Target: DUF3055 domain-containing protein from Sulfoacidibacillus.

Target sequence: MENLDLLYDETEQCPVRYVGFIGLHSHFDLAIVSTSHFYAKKMVISTQTGKMALLSAQEAEDVAYLSSVFAITADEAEELSAFLCANL

Starting binder, a 93-residue minibinder: SKSPEEIERIAKRYYREAVDKVIEAEEAGDPDAPVYLNDAQLRAYPHARANPRPEVRAALVALLEELQGKPGLEDLKAVVEDLIEMVDAKLRQ

Folding the sequences together gives this model.
């Protein structure tokens, strides 16, 4: 098939914050994309695993949600949540 | 250029495809339901943002009405409500 039917095609210049941290139970390498592409949510990417999530401030508080979408333990998710809540 | 009816039909199909896995996973009690909800958001928000049309809004409202007839699915309902709000805000611009 030679044709593509675009559903959207946007270019955006936006901040990306790269951060690495270690906690008692975790080691994260993140890219945090402050974008309008996903409405009011930020895209948080684990640069080691390639897993990503769209997070509001409320979702950043949700340890069980973070554990599931990043495939991490509850202890790791608590540390991620603490970082994100202070930094989103 | 596409007719209003075709725009609505495409949106209905697109959002249906985005959310079906979430509905299936939530109804099955699948612990990976949050993964599928995240995937659905990655597909749905860009489309709604780029296509702030009354026809897209109508497709989203129809989806929300279907979901409200089902028990549970509160996180998915909230996402669809966000999408409608985003389209409404852009239509007012």
């Amino acid at each position: 098939m030679e044709n593509l039917d675009l559903l959207y095609d946007e270019t955006e210049q936006c901040p990306v914050r790269y951060v690495g941290f270690i906690g008692l139970h975790s080691h994260f390498d993140l890219a945090i994309v402050s974008t309008s592409h996903f409405y009011a949510k930020k895209m948080v990417i684990s640069t080691q695993t390639g897993k990503m999530a769209l997070l509001s401030a409320q979702e950043a508080e949700d340890v069980a949600y973070l554990s599931s979408v990043f495939a991490i333990t509850a202890d790791e998710a608590e540390e991620l949540s603490a970082f994100l809540c202070a930094n989103l | 250029s596409k007719s209003p009816e075709e725009i609505e039909r495409i949106a209905k199909r697109y959002y249906r495809e985005a959310v079906d896995k979430v509905i299936e996973a939530e109804e099955a009690g699948d612990p990976d339901a949050p993964v599928y909800l995240n995937d659905a958001q990655l597909r749905a928000y860009p489309h709604a943002r780029a296509n702030p049309r009354p026809e897209v809004r109508a497709a989203l409202v129809a989806l929300l009405e279907e979901l409200q007839g089902k028990p549970g699915l509160e996180d998915l309902k909230a996402v669809v409500e966000d999408l409608i709000e985003m389209v409404d805000a852009k239509l007012r611009q």

Every structure and every outcome below comes from a model's computed judgement of the interface, not from a laboratory measurement.

The first round starts from the design above, which is the first incumbent. The mutation is E85P, on the binder's helix 4, where E85 only grazes the target's Y39. Proline is uncharged and fits poorly inside most helices. Does the swap change predicted binding?

Result: hardly at all. E85P is predicted to bind about as tightly as the incumbent, which stays in place. P85 has no lasting contact with the target, while the binder's H47 now touches the target's L7. A likely reason is that E85 contributes too little here for its loss to matter.

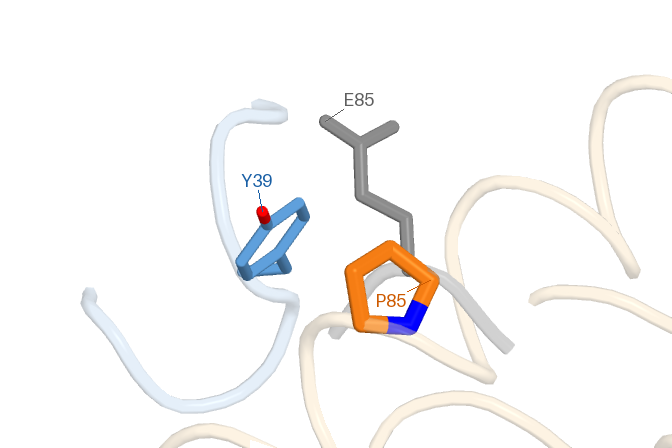
Close-up of E85P beside the target's Y39, with the old side chain in gray, the new one in orange and the target in blue. Here and below, any dashes link polar atoms that lie close in one sampled model; the text follows the consensus of the predictions, so the two can differ.

The next mutation is A50E, on helix 2. In the incumbent, the small A50 rests against the target's Y8. Glutamate is longer and negatively charged, and the target's acidic E10 is nearby. Does the extra reach help, or does the charge hurt?

Result: neither shows. The variant matches the incumbent in silico, and the incumbent is kept. E50 still touches Y8 but sits near E10, a like charge. Elsewhere, the binder's Q41 hydrogen-bonds to Y65, Y45 reaches K41 and H47 meets L7. Perhaps these gains offset the repulsion.

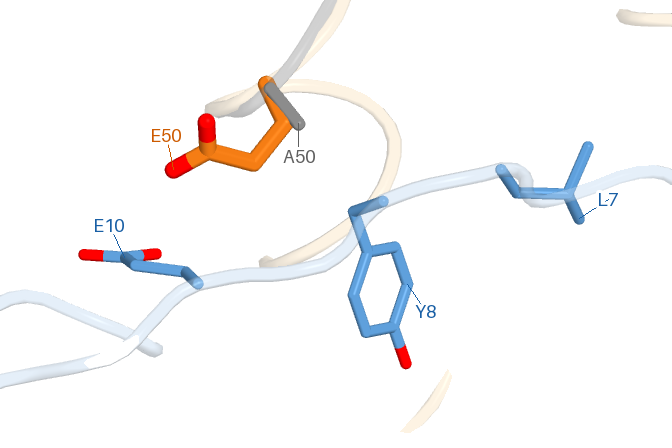
Close-up of A50E with the target's L7, Y8 and E10.

Back at position 85, the mutation is now E85Q, which removes the charge but keeps a similar length and polarity. The old residue, as before, has only a marginal contact with Y39. Can a neutral side chain do more there?

Result: the modelled interaction is about as strong as before, so the incumbent remains. Q85 does gain a hydrogen bond and closer contact with Y39. But the rest of the interface shifts: L42 loses F38, Y45 trades Y39 for L54, and P46 loses H37, while N38 gains V69 and H47 gains Y8. The local gain is probably balanced by those losses.

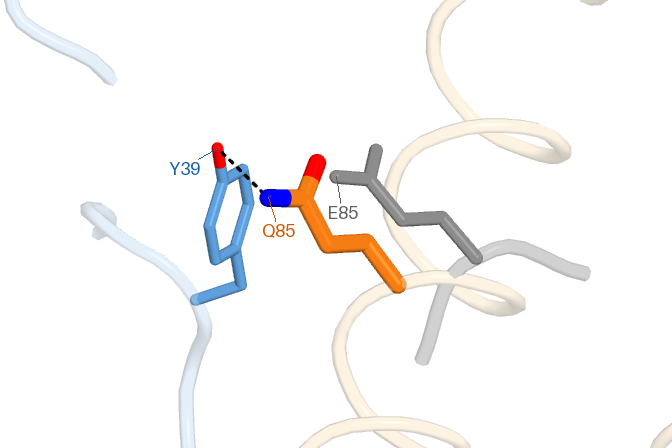
Close-up of E85Q next to the target's Y39.

K2H changes a loop residue near the binder's start. K2 is positively charged and comes only loosely near the target's acidic D5. Histidine is shorter and usually carries less positive charge. Is anything lost?

Result: nothing noticeable. K2H performs on a par with the incumbent, which carries on. H2 makes no steady contact with the target, and H47 picks up Y8. The simplest inference is that this loop lies at the fringe of the interface, where a weak attraction counts for little.

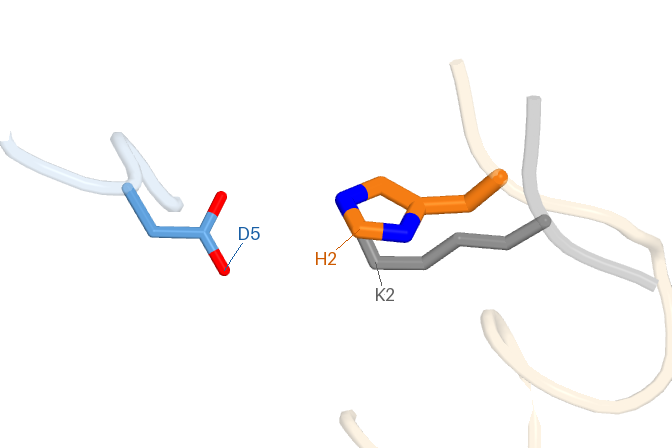
Close-up of K2H and the target's D5.

Q41F moves to the middle of helix 2. Q41 hydrogen-bonds to the target's K41 (the shared number is a coincidence). Phenylalanine is bulkier and aromatic, and its side chain cannot hydrogen-bond in that way. Does added greasy surface make up for the lost polarity?

Result: no, the variant underperforms the incumbent in silico, and the incumbent stands. The model does not settle on a reliable arrangement for F41, so no new contacts can be read. Losing a polar partner for K41 is a plausible cause, but not a demonstrated one.

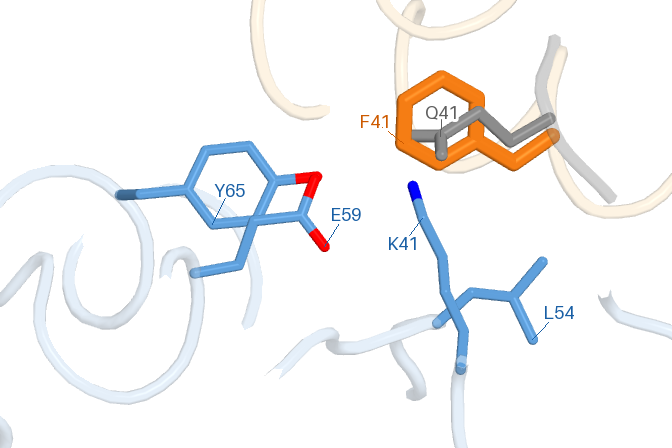
Close-up of Q41F with the target's K41, L54, E59 and Y65.

On helix 4, D82M replaces a small acidic residue that just reaches the target's Y39 with a longer, hydrophobic one. Does a greasier neighbor for the tyrosine strengthen binding?

Result: predicted binding is essentially level, and the incumbent holds its place. M82 does lie against Y39, as its size and hydrophobicity would suggest, but the binder's R49 loses its hydrogen bond to S36. One contact may simply be paying for the other.

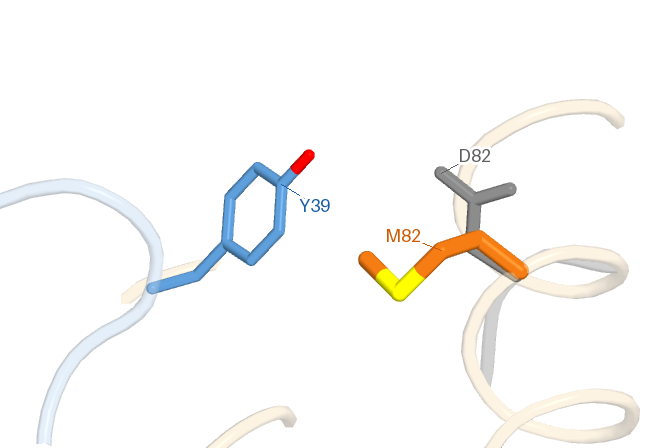
Close-up of D82M near the target's Y39, with the old binder laid onto the new pose.

A89E is also on helix 4, further along. A89 has no steady contact with the target. Glutamate brings length, polarity and a negative charge. Can it recruit a residue that alanine leaves alone?

Result: yes, and the variant is predicted to bind more tightly, so it becomes the incumbent. E89 hydrogen-bonds to Y39, and the binder's Y45 now also touches K41. The likely reason is that glutamate can offer the tyrosine a polar partner, which alanine's methyl group cannot.

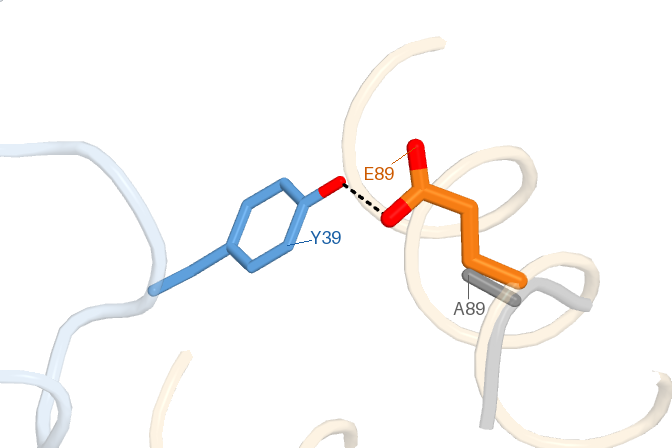
Close-up of A89E and the target's Y39.

From here the incumbent carries E89. The mutation is Y45T, on helix 2. Y45 lies against the target's F38, Y39 and K41. Threonine is far smaller and has no ring. How much does the aromatic side chain matter?

Result: a great deal, it seems. The modelled interaction becomes far weaker, and the incumbent keeps its tyrosine. No dependable placement emerges for T45, so its contacts cannot be described. Threonine probably cannot cover the surface that the large ring covers.

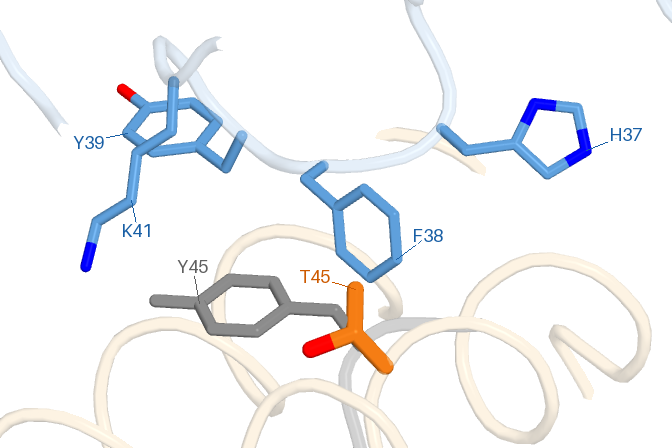
Close-up of Y45T with the target's H37, F38, Y39 and K41.

Q41E revisits position 41. Q41 hydrogen-bonds to the target's K41, and glutamate is nearly the same size but negatively charged. Is a charged partner for the lysine better than a neutral one?

Result: the variant is predicted to bind more weakly, and the incumbent is retained. E41 does form a salt bridge with K41, but it also sits near the target's E59, a like charge. Y45 loses K41, P46 loses H37 and E89 loses its bond to Y39, although H47 gains Y8 and A50 gains E10. Repulsion from E59 may help explain why the salt bridge does not pay.

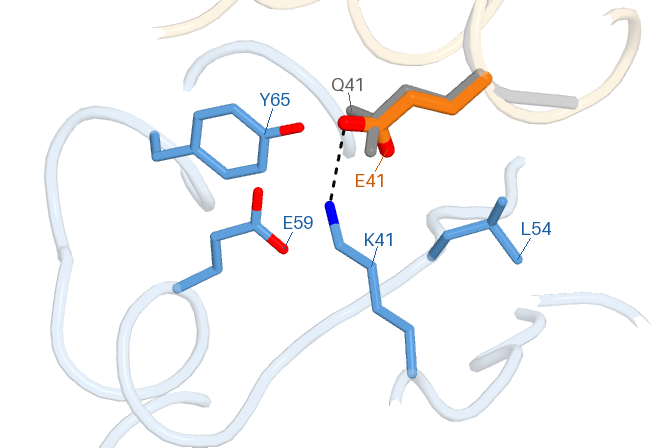
Close-up of Q41E with the target's K41, L54, E59 and Y65.

D82Y returns to position 82, where D82 has slight contact with the target's Y39 and K41. Tyrosine is larger than the methionine tried there earlier, and it is aromatic. Does a bigger surface against Y39 help?

Result: it does not; the variant trails the incumbent in silico, and the incumbent continues. Y82 rests on Y39, and H47 reaches Y8, but L42 loses F38, Y45 loses Y39 and R49 loses its packing against S36. Perhaps so bulky a side chain is accommodated only at its neighbors' expense.

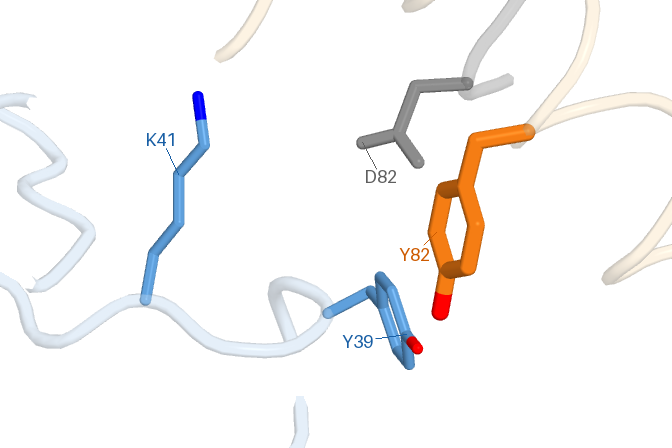
Close-up of D82Y with the target's Y39 and K41.

R49K tests a rich contact point on helix 2. R49 forms a salt bridge with the target's E10, hydrogen-bonds to S36 and its backbone, and lies against S36 and H37. Lysine keeps the positive charge but has fewer hydrogen-bonding groups. Are those bonds essential?

Result: apparently not, since predicted binding barely moves and the incumbent stays. K49 keeps the salt bridge and the packing but loses the hydrogen bonds to S36, while Q41 gains one to Y65. That gain may offset part of the loss.

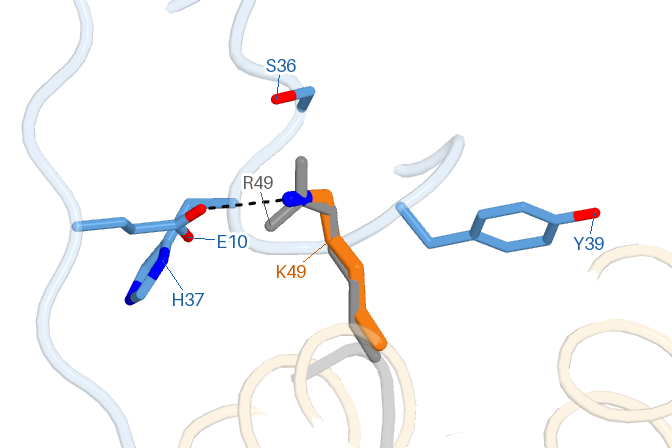
Close-up of R49K with the target's E10, S36, H37 and Y39.

N38M is next, near the start of helix 2. N38 hydrogen-bonds to the backbone of the target's M52 and L54 and touches A53. Methionine is hydrophobic and cannot replace those bonds. Does hydrophobic contact compensate?

Result: the modelled interaction gets weaker, and N38 remains in the incumbent. M38 still touches A53, but both backbone hydrogen bonds are gone. Their loss is the most direct explanation, as the strand's backbone wants a polar partner.

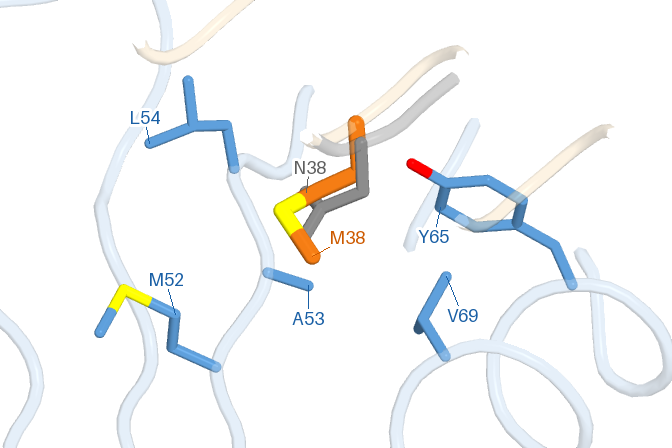
Close-up of N38M with the target's M52, A53, L54, Y65 and V69.

P46V changes a helix 2 residue that lies against the target's Y8, H37 and F38. Valine is also hydrophobic and of similar size, but lacks proline's rigid ring. Is one compact greasy residue as good as another?

Result: not here. P46V is predicted to bind much more weakly, so the incumbent survives unchanged. V46 has no trustworthy pose, and the contacts therefore do not explain the drop. Proline's particular shape may matter, but that is a guess.

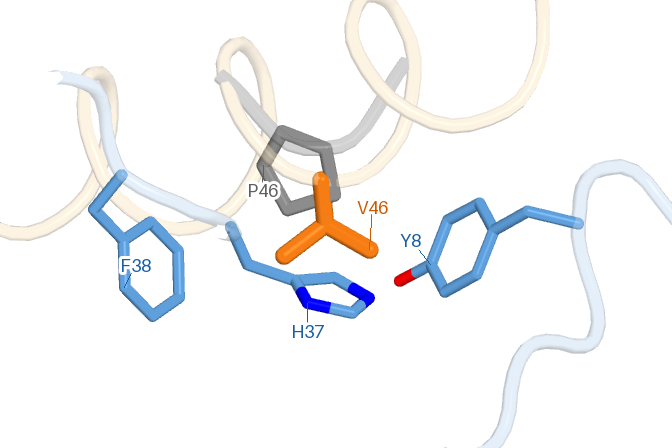
Close-up of P46V with the target's Y8, H37 and F38.

L42P puts a proline at another helix 2 position. L42 sits against the target's F38, M52 and L54. Proline is smaller and tends to disturb a helix when placed within one. Can the interface absorb it?

Result: it cannot, according to the model: the variant falls far behind the incumbent, which remains. P42 is not placed with any confidence. A disturbed helix, a smaller hydrophobic surface, or both could be responsible.

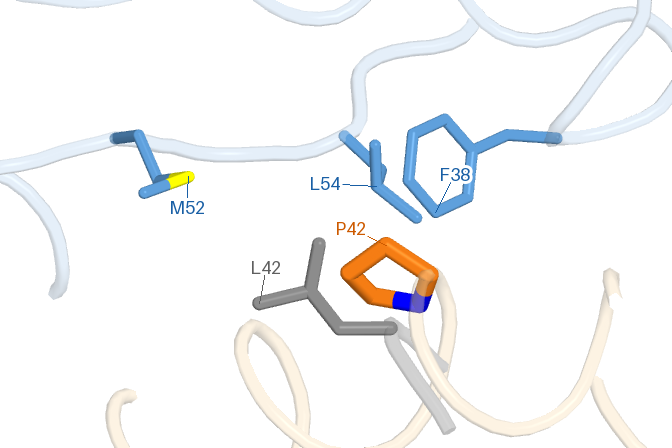
Close-up of L42P with the target's F38, M52 and L54, the variant laid onto the earlier design's pose.

R49Y gives position 49 a second test. R49 still has its salt bridge with E10, its hydrogen bonds to S36 and its contact with H37. Tyrosine gives up the positive charge for an aromatic ring. Is that a good trade?

Result: the variant outperforms the incumbent in silico and replaces it. Y49 lies against S36 and H37 with no salt bridge. N38 gains V69, H47 gains Y8 and A50 gains E10, while Y45 loses K41 and P46 loses H37. An aromatic ring probably suits H37 well enough to outweigh the lost charge pairing.

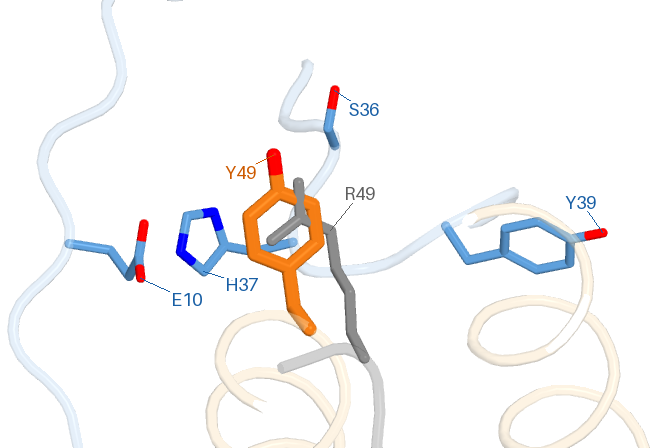
Close-up of R49Y with the target's E10, S36, H37 and Y39.

With E89 and Y49 in place, L42F enlarges a hydrophobic residue on helix 2. L42 now touches the target's M52 and L54. Phenylalanine is bigger and aromatic. Is there room for it?

Result: there appears to be, as the variant is predicted to bind more tightly and becomes the incumbent. F42 touches F38, M43, M52, A53 and L54, and Y49 gains a hydrogen bond to S36. The larger ring likely covers more of this greasy patch.

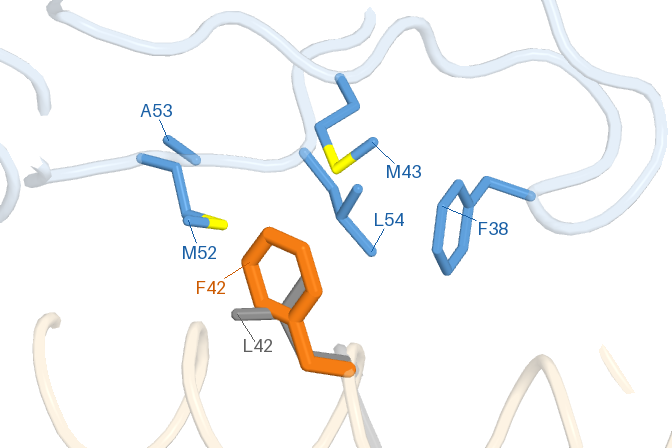
Close-up of L42F with the target's F38, M43, M52, A53 and L54.

That last incumbent is the best design overall. It carries A89E + R49Y + L42F and is predicted to bind far more tightly than the starting design: SKSPEEIERIAKRYYREAVDKVIEAEEAGDPDAPVYLNDAQFRAYPHAYANPRPEVRAALVALLEELQGKPGLEDLKAVVEDLIEMVDEKLRQ

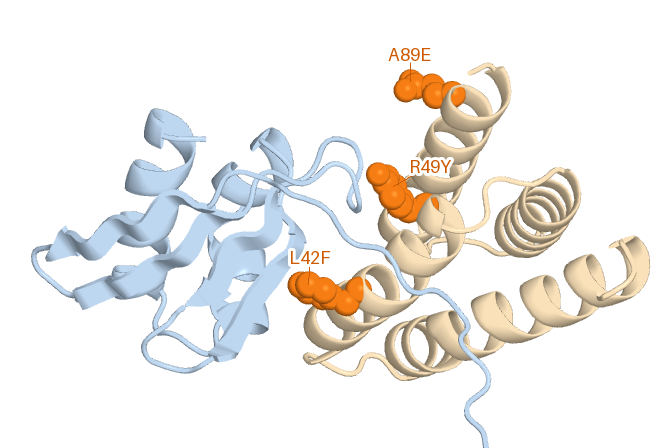
The whole final complex, with the target in pale blue, the binder in pale orange and the side chains that differ from the start as orange spheres.

What does this target want from a binder? The predictions favor a helix 2 that carries most of the interface. Position 42 wants a large hydrophobic side chain against F38, M52 and L54: phenylalanine beats leucine, and proline fails badly. Position 45 wants its tyrosine, and position 46 its proline, though only one replacement was tried at each. Position 38 wants asparagine, for the target's backbone at M52 and L54. Position 41 favors neutral, polar glutamine facing K41; both phenylalanine and glutamate weaken the prediction. At position 49, tyrosine against S36 and H37 does better than arginine or lysine, so a salt bridge with E10 seems dispensable.

Helix 4 plays a supporting role around Y39. Glutamate at 89 helps, position 85 tolerates proline or glutamine, and position 82 accepts methionine but not tyrosine. The things to avoid are proline at 42, acidic groups near E59, and bulk that gains one contact while loosening its neighbors.